# Interface edits in a minibinder against a rhodanese domain-containing protein

The target was a rhodanese domain-containing protein from Candidatus Nealsonbacteria.

Target sequence: MKYGELTLGQIEAVVNKLGGMNGVNKLLSGELVGKEMENQRQTSMVIVDYSQTLAQMIKAGNYGWVNNDITQEHFPIAGSGKQEEEIVLFCFGKNISSGDAIAEMEKQGFRPARIEELLALGAAYPGLQKQFPIVALGSVWQDPVSSRLVPYLNWFSDERLLHLLWFEGGWGGDWRFAAVRK

Starting binder sequence: EDFEDEFSEEEIKALRVRLQSLQARYPSNDEKFVKAIKAFSSMKKSEQRSRRALEKFERMLDEMEEELQ

A model of the two together, with the target as the first chain:
Amino acid sequence: MKYGELTLGQIEAVVNKLGGMNGVNKLLSGELVGKEMENQRQTSMVIVDYSQTLAQMIKAGNYGWVNNDITQEHFPIAGSGKQEEEIVLFCFGKNISSGDAIAEMEKQGFRPARIEELLALGAAYPGLQKQFPIVALGSVWQDPVSSRLVPYLNWFSDERLLHLLWFEGGWGGDWRFAAVRK
Amino acid sequence: EDFEDEFSEEEIKALRVRLQSLQARYPSNDEKFVKAIKAFSSMKKSEQRSRRALEKFERMLDEMEEELQ
């Protein structure tokens, strides 16, 4: 009896808020989705420790493969102390440009995450990148040959990757965009 | 001065543009795509800037582009 502590009064209140049995049937059929269910962004609390160097942040993630262009020179980080942050993952379910992804995140009150925030996420929640690729558009390295590169976390050949991809290349529907509330 | 075995910055930039156009069309964990990204990164930085390496990478891109047709 999984819900045996639920009273008939509580059941009636939920049904009334749904507009009676018509609303219940719509919810069960999938025609009606609660606001919390419609807003299925993943959220994760992390601590960004600015006393660590970029190299130490990478080491803390214990990645199986790391692009060696991810250096302090290319991705300078700056801050102080330990900062507790809530990382939200946006998913658009379609092909999208970096510019459009940023615009939609900003419309909702979020900025794209920086590399140090992505690294804190990867270290604290290494399982997330096994489920979907995660990109941080807030830290961009302009390389003359490679154009603009941004860091991402991925899962390939049973290894957690920390790699770089093109800001200009666009993103498929499987991508998650790490963001922080402004 | 052995330029016969080397490729130009403009040649690698042209291949970069082609690979960039594939970024949103392949799953991020697709074996061909991941290998292409790693190969490009290695070729860009390495003393292995040989004409043979560039031609191999170009054939890799040809196959990926043909697959998407």
């Amino acid at each position: 009896m999984k819900y045996g502590e639920l009273t008939l009064g509580q059941i009636e209140a939920v049904v009334n808020k749904l507009g009676g049995m018509n609303g219940v049937n719509k919810l069960l059929s999938g025609e009606l989705v609660g606001k919390e269910m419609e807003n299925q962004r993943q959220t994760s609390m992390v601590i960004v420790d600015y006393s660590q160097t970029l190299a130490q942040m990478i080491k803390a993630g214990n990645y199986g493969w790391v692009n060696n262009d991810i250096t302090q020179e290319h991705f300078p980080i700056a801050g102080s102390g330990k900062q507790e942050e809530e990382i939200v993952l946006f998913c658009f379910g379609k092909n999208i440009s970096s510019g459009d992804a940023i615009a939609e995140m900003e419309k909702q009150g979020f900025r794209p995450a920086r590399i140090e925030e992505l690294l804190a996420l990867g270290a604290a929640y290494p399982g997330l990148q096994k489920q979907f690729p995660i990109v941080a558009l807030g830290s961009v390295w302009q390389d003359p040959v490679s154009s603009r590169l941004v860091p991402y976390l991925n899962w390939f050949s049973d290894e957690r990757l920390l790699h770089l991809l093109w800001f200009e290349g666009g993103w498929g529907g499987d991508w998650r965009f790490a963001a922080v509330r402004k | 001065e052995d330029f016969e075995d080397e490729f130009s910055e403009e040649e690698i930039k042209a291949l970069r543009v082609r690979l960039q156009s594939l970024q949103a069309r392949y799953p991020s964990n697709d074996e061909k795509f991941v290998k292409a990204i790693k190969a490009f990164s290695s070729m860009k930085k390495s003393e292995q800037r040989s004409r043979r390496a560039l031609e191999k990478f170009e054939r890799m891109l040809d196959e990926m582009e043909e697959e998407l047709q």

All structures and binding outcomes described here are computed predictions, with no affinity measurements behind them.

## The binder's loop and flanking helices

Step 1 introduced A24T and S28L, and predicted binding was greatly reduced relative to the starting design. Ser28, in the binder's loop, had lain against target Pro133 and Trp175 while hydrogen bonding to Asp174 and, through its backbone, to Asn154. Leu28 reached target Tyr152 but made neither bond. In binder helix 1, Thr24 kept alanine's contacts with target Gly170 and Trp171 and added Asn95. The added bulk may have displaced the binder, since its distant Lys44 also lost a salt bridge to target Asp69.

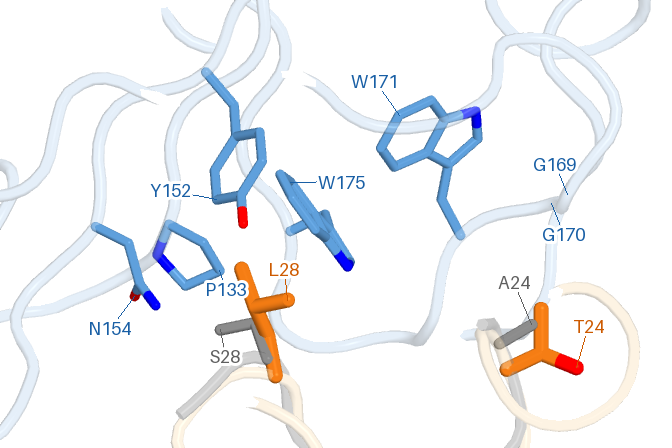
A24T and S28L near target Pro133, Asn154, Trp171 and Trp175, with old side chains in gray, new ones in orange and target residues in blue. The close-ups each come from a single predicted structure, whose polar contacts are dashed; the description keeps to bonds found in a majority of the models.

Step 2 paired S28Q with K44I and gave a much poorer predicted binder. Although polar, binder Gln28 behaved like leucine, touching target Tyr152 and losing the bonds to Asn154 and Asp174, which suggested a problem of size. In binder helix 2, Lys44 had formed salt bridges with target Asp69 and Asp143 and a hydrogen bond with Ser146. Ile44 retained only the nonpolar contact with Val145. The starting design remained the current lead.

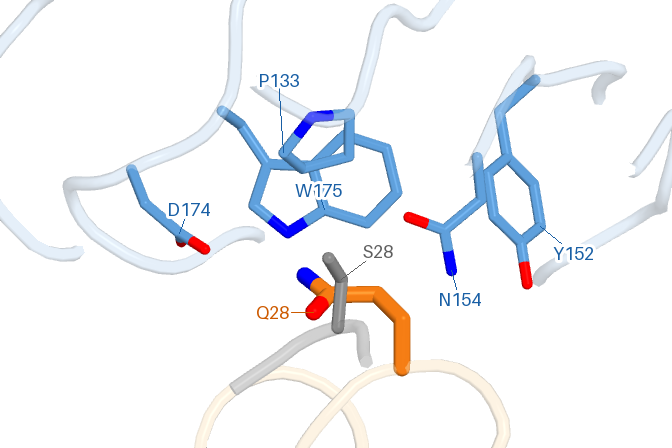
S28Q beside target Pro133, Tyr152, Asn154, Asp174 and Trp175.

With Q23S and K44Y in step 3, the design was expected to be a far weaker binder. Gln23, in binder helix 1, had stretched across target Leu165, Trp166 and Gly169 and hydrogen bonded to the backbone of Trp166 and Gly170. The shorter serine preserved only the Gly170 bond. Binder Tyr44 touched target Val145 and hydrogen bonded to Asp143, but could form no salt bridges. Either edit could have caused the decline.

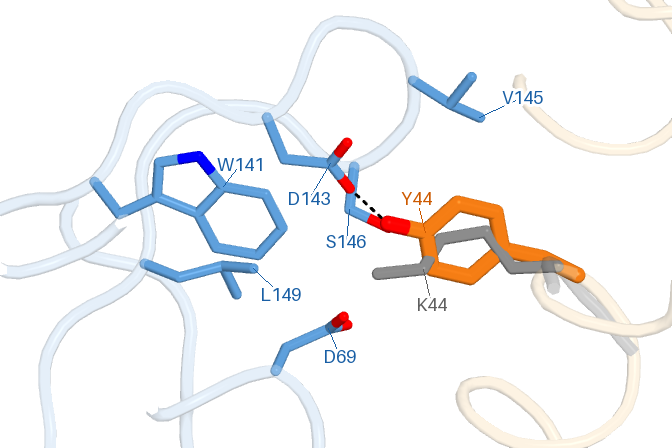
K44Y among target Asp69, Asp143, Val145 and Ser146.

Step 4 made F40H and K44L, both in binder helix 2, and predicted binding was reduced. His40 still met target Trp166, though with a smaller, more polar ring than phenylalanine, and Leu44 kept only target Val145. Binder Glu9 and Ile12 also lost contact with Val145, so the edits may have shifted how the two helices sat together on the target.

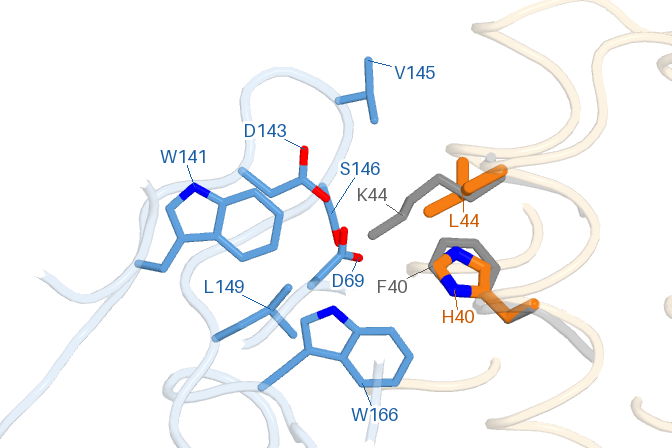
K44L and F40H near target Asp69, Asp143, Val145 and Trp166.

## The end of helix 1 and the opposing face of helix 2

In step 5, Q23F and E31Y produced a far poorer predicted binder. Phenylalanine lacked the amide with which binder Gln23 had bonded to the target backbone, and tyrosine placed a large ring where binder Glu31 had rested against target Phe156. The complex could not be modelled reliably, so the new contacts were unknown.

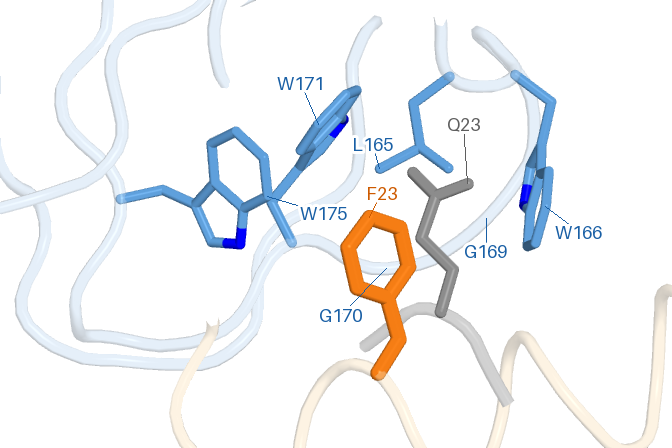
Q23F with target Leu165, Trp166, Gly169 and Gly170.

Step 6 combined Q23Y with A24N, and predicted binding was sharply reduced. Again no dependable binding arrangement emerged. Both edits enlarged binder side chains facing the target's Gly169–Trp171 segment, where glycines leave the backbone exposed to close approach. Crowding was a plausible cause, but there were no contacts to confirm it.

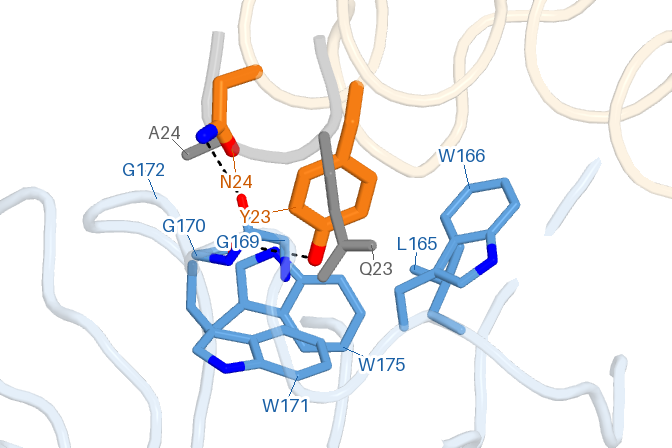
Q23Y and A24N beside target Trp166, Gly169, Gly170 and Trp171.

Step 7 brought S28A and K45Q, which together gave a better predicted binder. Binder Ala28 stayed against target Pro133 and Trp175, and its backbone hydrogen bonded to both Asn154 and Asp174. The serine hydroxyl thus appeared dispensable, provided the side chain was small enough to let the loop approach. In binder helix 2, Gln45 exchanged lysine's salt bridge with target Asp69 for hydrogen bonds to Asn67 and Asp69, while Lys38 gained contact with target Leu161. Neither edit could be credited alone, and both were carried into the current lead.

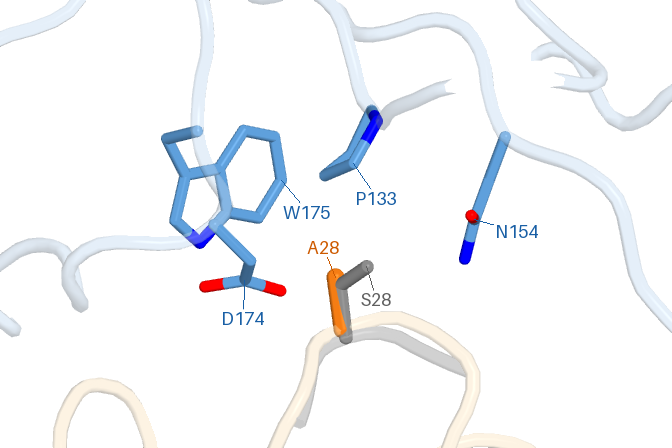
S28A against target Pro133, Asn154, Asp174 and Trp175.

After A24S and I37T in step 8, predicted binding was improved over that new lead. Binder Ser24 kept the contacts with target Gly170 and Trp171 and gained a backbone hydrogen bond to Asn95. It was also smaller than the threonine and asparagine tried there earlier. In binder helix 2, Ile37 had touched target His163, Leu165 and Trp166, whereas Thr37 engaged only His163 but added a hydrogen bond to it. A well-placed hydroxyl may have offset the lost nonpolar contact, although the two effects were not separated. This design, with all four edits, became the current lead.

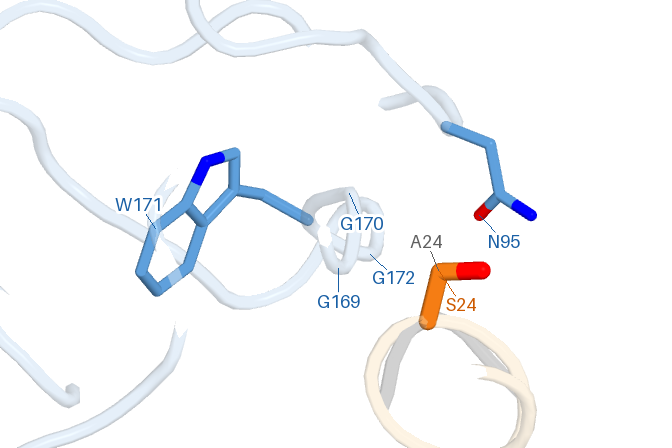
A24S next to target Asn95, Gly170 and Trp171.

## The surface around target Val145 and Trp166

Step 9 applied R16M and Q20A to binder helix 1, and the result was expected to be a weaker binder than the current lead. Arg16 had hydrogen bonded to the backbone of target Val145 and lain along Ser146, Ser147 and Trp166. Methionine, which cannot donate such a bond, kept only Ser146 and Trp166. Binder Ala20 still touched target Trp166, but had less surface to offer than glutamine.

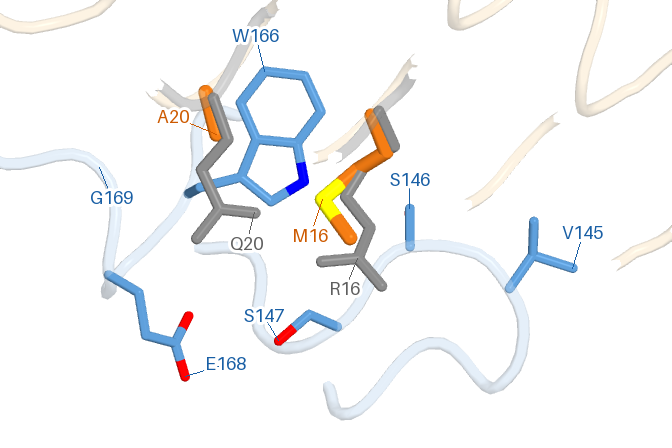
R16M and Q20A near target Val145, Ser146, Ser147 and Trp166.

R16K and E31V, in step 10, left predicted binding essentially unchanged. Binder Lys16 also lost the bond to target Val145, but formed one with Ser147 and stayed against Ser146 and Trp166. Taken with the methionine result, this suggested that a long, positively charged hydrogen-bond donor suited the position. Binder Val31 met target Phe156 as glutamate had, so an acid seemed unnecessary there. The edits were not retained.

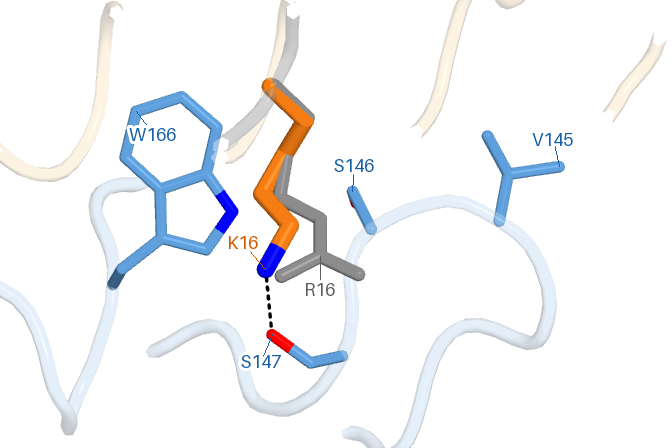
R16K alongside target Val145, Ser146, Ser147 and Trp166.

Step 11 introduced P27E and F40V and yielded a much poorer predicted binder. Binder position 27, in the loop, only grazed target Asp174 with either side chain. Binder Phe40 had touched target Ser146 and Trp166, whereas Val40 made no lasting contact, and helix 1 lost several interactions with target Val145. The missing ring was a likely cause, though removing proline could also have loosened the loop.

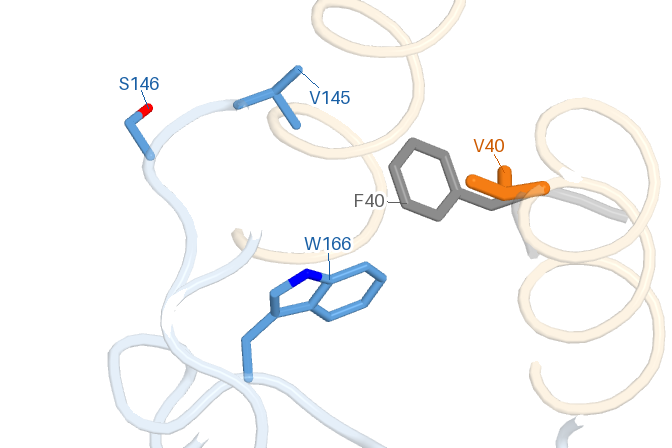
F40V opposite target Val145, Ser146 and Trp166.

In step 12, Q20R and S41G reduced predicted binding. Binder Arg20 extended beyond target Trp166 to Glu168 and Gly169, but formed no salt bridge. Ser41, in binder helix 2, had hydrogen bonded to target Asn67. Glycine lost that bond, and binder Gln45 lost its own bond to Asn67. Glycine also tends to destabilize helices, which may have added to the cost.

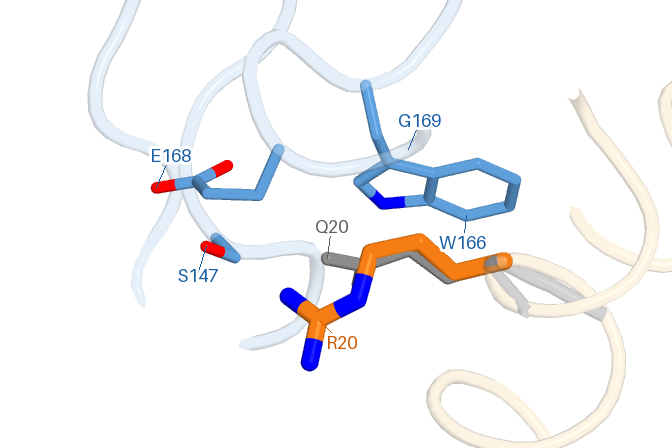
Q20R near target Trp166, Glu168 and Gly169.

Step 13 put Q23F together with F40H, and the design was expected to be a much weaker binder. Binder Phe23 touched a broad stretch of the target, now including Trp175, yet lacked glutamine's hydrogen bonds to the Trp166 and Gly170 backbone. Binder His40 kept target Trp166 but lost Ser146, and Arg16 lost its bond to target Val145. Wider nonpolar contact apparently did not make up for these losses.

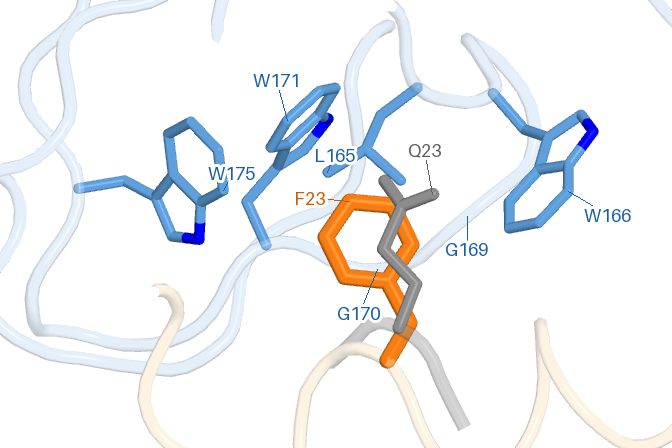
Q23F against target Leu165, Trp166, Gly170, Trp171 and Trp175.

## The polar edges of the interface

Step 14 made Q20E and K44A, and predicted binding was about the same as for the current lead, which was kept. Binder Glu20 stayed on target Trp166 despite lying near the like-charged Glu168. Binder Ala44 gave up the salt bridges to target Asp69 and Asp143 and only brushed Ser146. Unless Glu20 compensated, those bridges contributed little, as is common for solvent-exposed ion pairs. The earlier declines with isoleucine, tyrosine and leucine at position 44 may therefore have reflected their bulk or their partner edits.

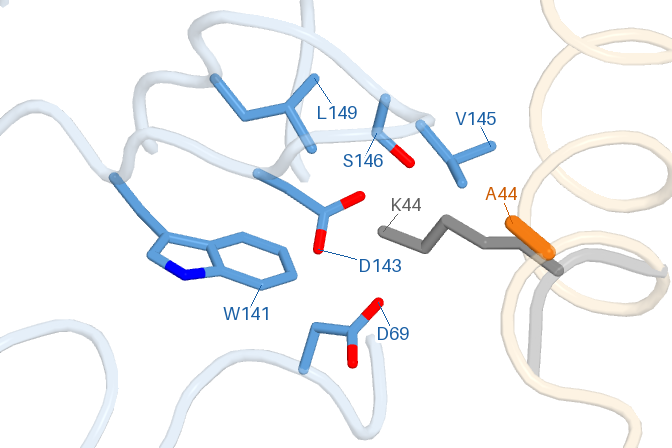
K44A facing target Asp69, Asp143, Val145 and Ser146.

Q20Y and F40L, in step 15, made a poorer predicted binder. Binder Tyr20 added contacts with target Glu168 and Gly169, including a hydrogen bond to the Glu168 backbone, and binder Lys38 gained a salt bridge to target Glu159. However, Leu40 kept target Trp166 without Ser146, and binder Glu9, Ile12 and Lys13 all left target Val145. As with the other replacements of Phe40, the start of helix 1 appeared less well seated.

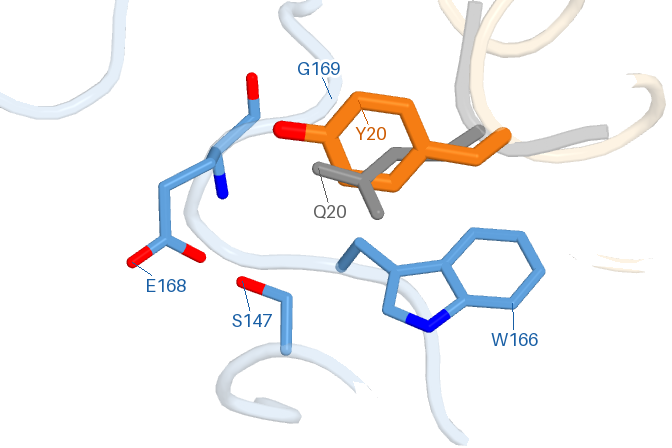
Q20Y beside target Trp166, Glu168 and Gly169.

With E31N and S41N in step 16, predicted binding was reduced. Binder Asn31 still touched target Phe156 and Asn41 still bonded to target Asn67, so the edited positions' own contacts did not explain the result. Nearby, binder Gln45 lost its bond to Asn67 and Phe40 lost contact with target Ser146. The same losses had accompanied Gly41, suggesting that serine helped position this part of helix 2.

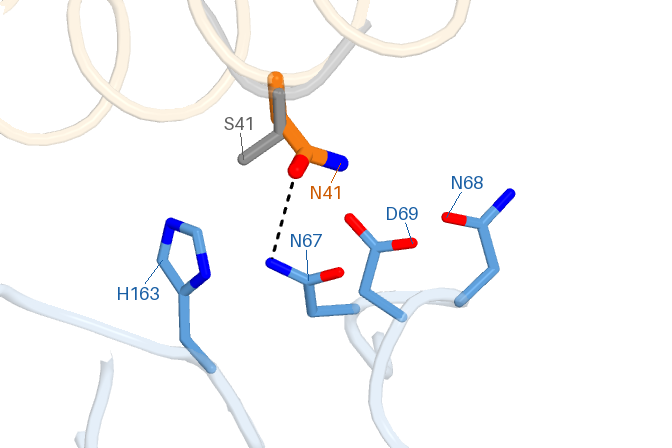
S41N near target Asn67, Asn68 and Asp69.

## The complete interface

The best design overall came from step 8 and carried A24S, S28A, I37T and K45Q. It was a far better predicted binder than the starting design, and its interface was modelled with confidence.

Final binder sequence: EDFEDEFSEEEIKALRVRLQSLQSRYPANDEKFVKATKAFSSMKQSEQRSRRALEKFERMLDEMEEELQ

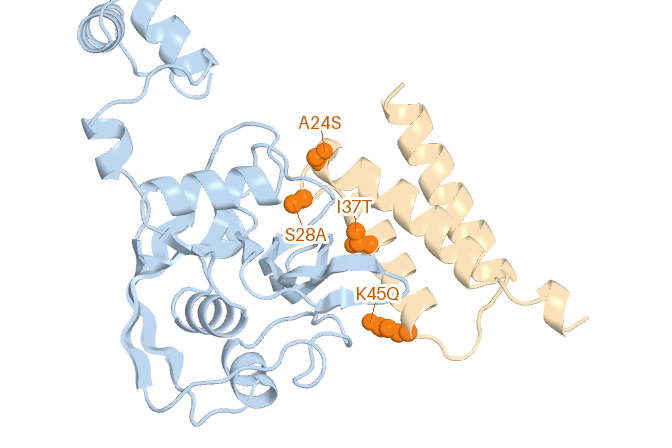
The whole final complex, with the target in pale blue, the binder in pale orange and the side chains that differ from the start as orange spheres.

Because edits came in pairs, the preferences at single positions remain inferences. The predictions favor a binder that surrounds target Trp166 with Arg16, Leu19, Gln20, Gln23 and Phe40, while the start of helix 1 rests on target Val145. Gln23 supplies an amide that reaches the target backbone and Phe40 a large nonpolar ring, and every design that replaced either had reduced predicted binding. Binder position 16 appears to suit arginine or lysine, and position 20 glutamine or glutamate.

Where the binder approaches target Trp171 and Trp175, the predictions favor small residues, Ser24 and Ala28, that leave room for backbone hydrogen bonds. Along binder helix 2 they favor neutral polar side chains: Thr37 for target His163, Ser41 for Asn67, and Gln45 for Asn67 and Asp69. Charge appears optional at binder positions 31 and 44, where valine and alanine, respectively, were tolerated. The predictions argue against bulk at positions 24 and 28, aromatic rings or serine at 23, smaller substitutes for Phe40, and edits that add contacts at the cost of hydrogen bonds involving the backbone.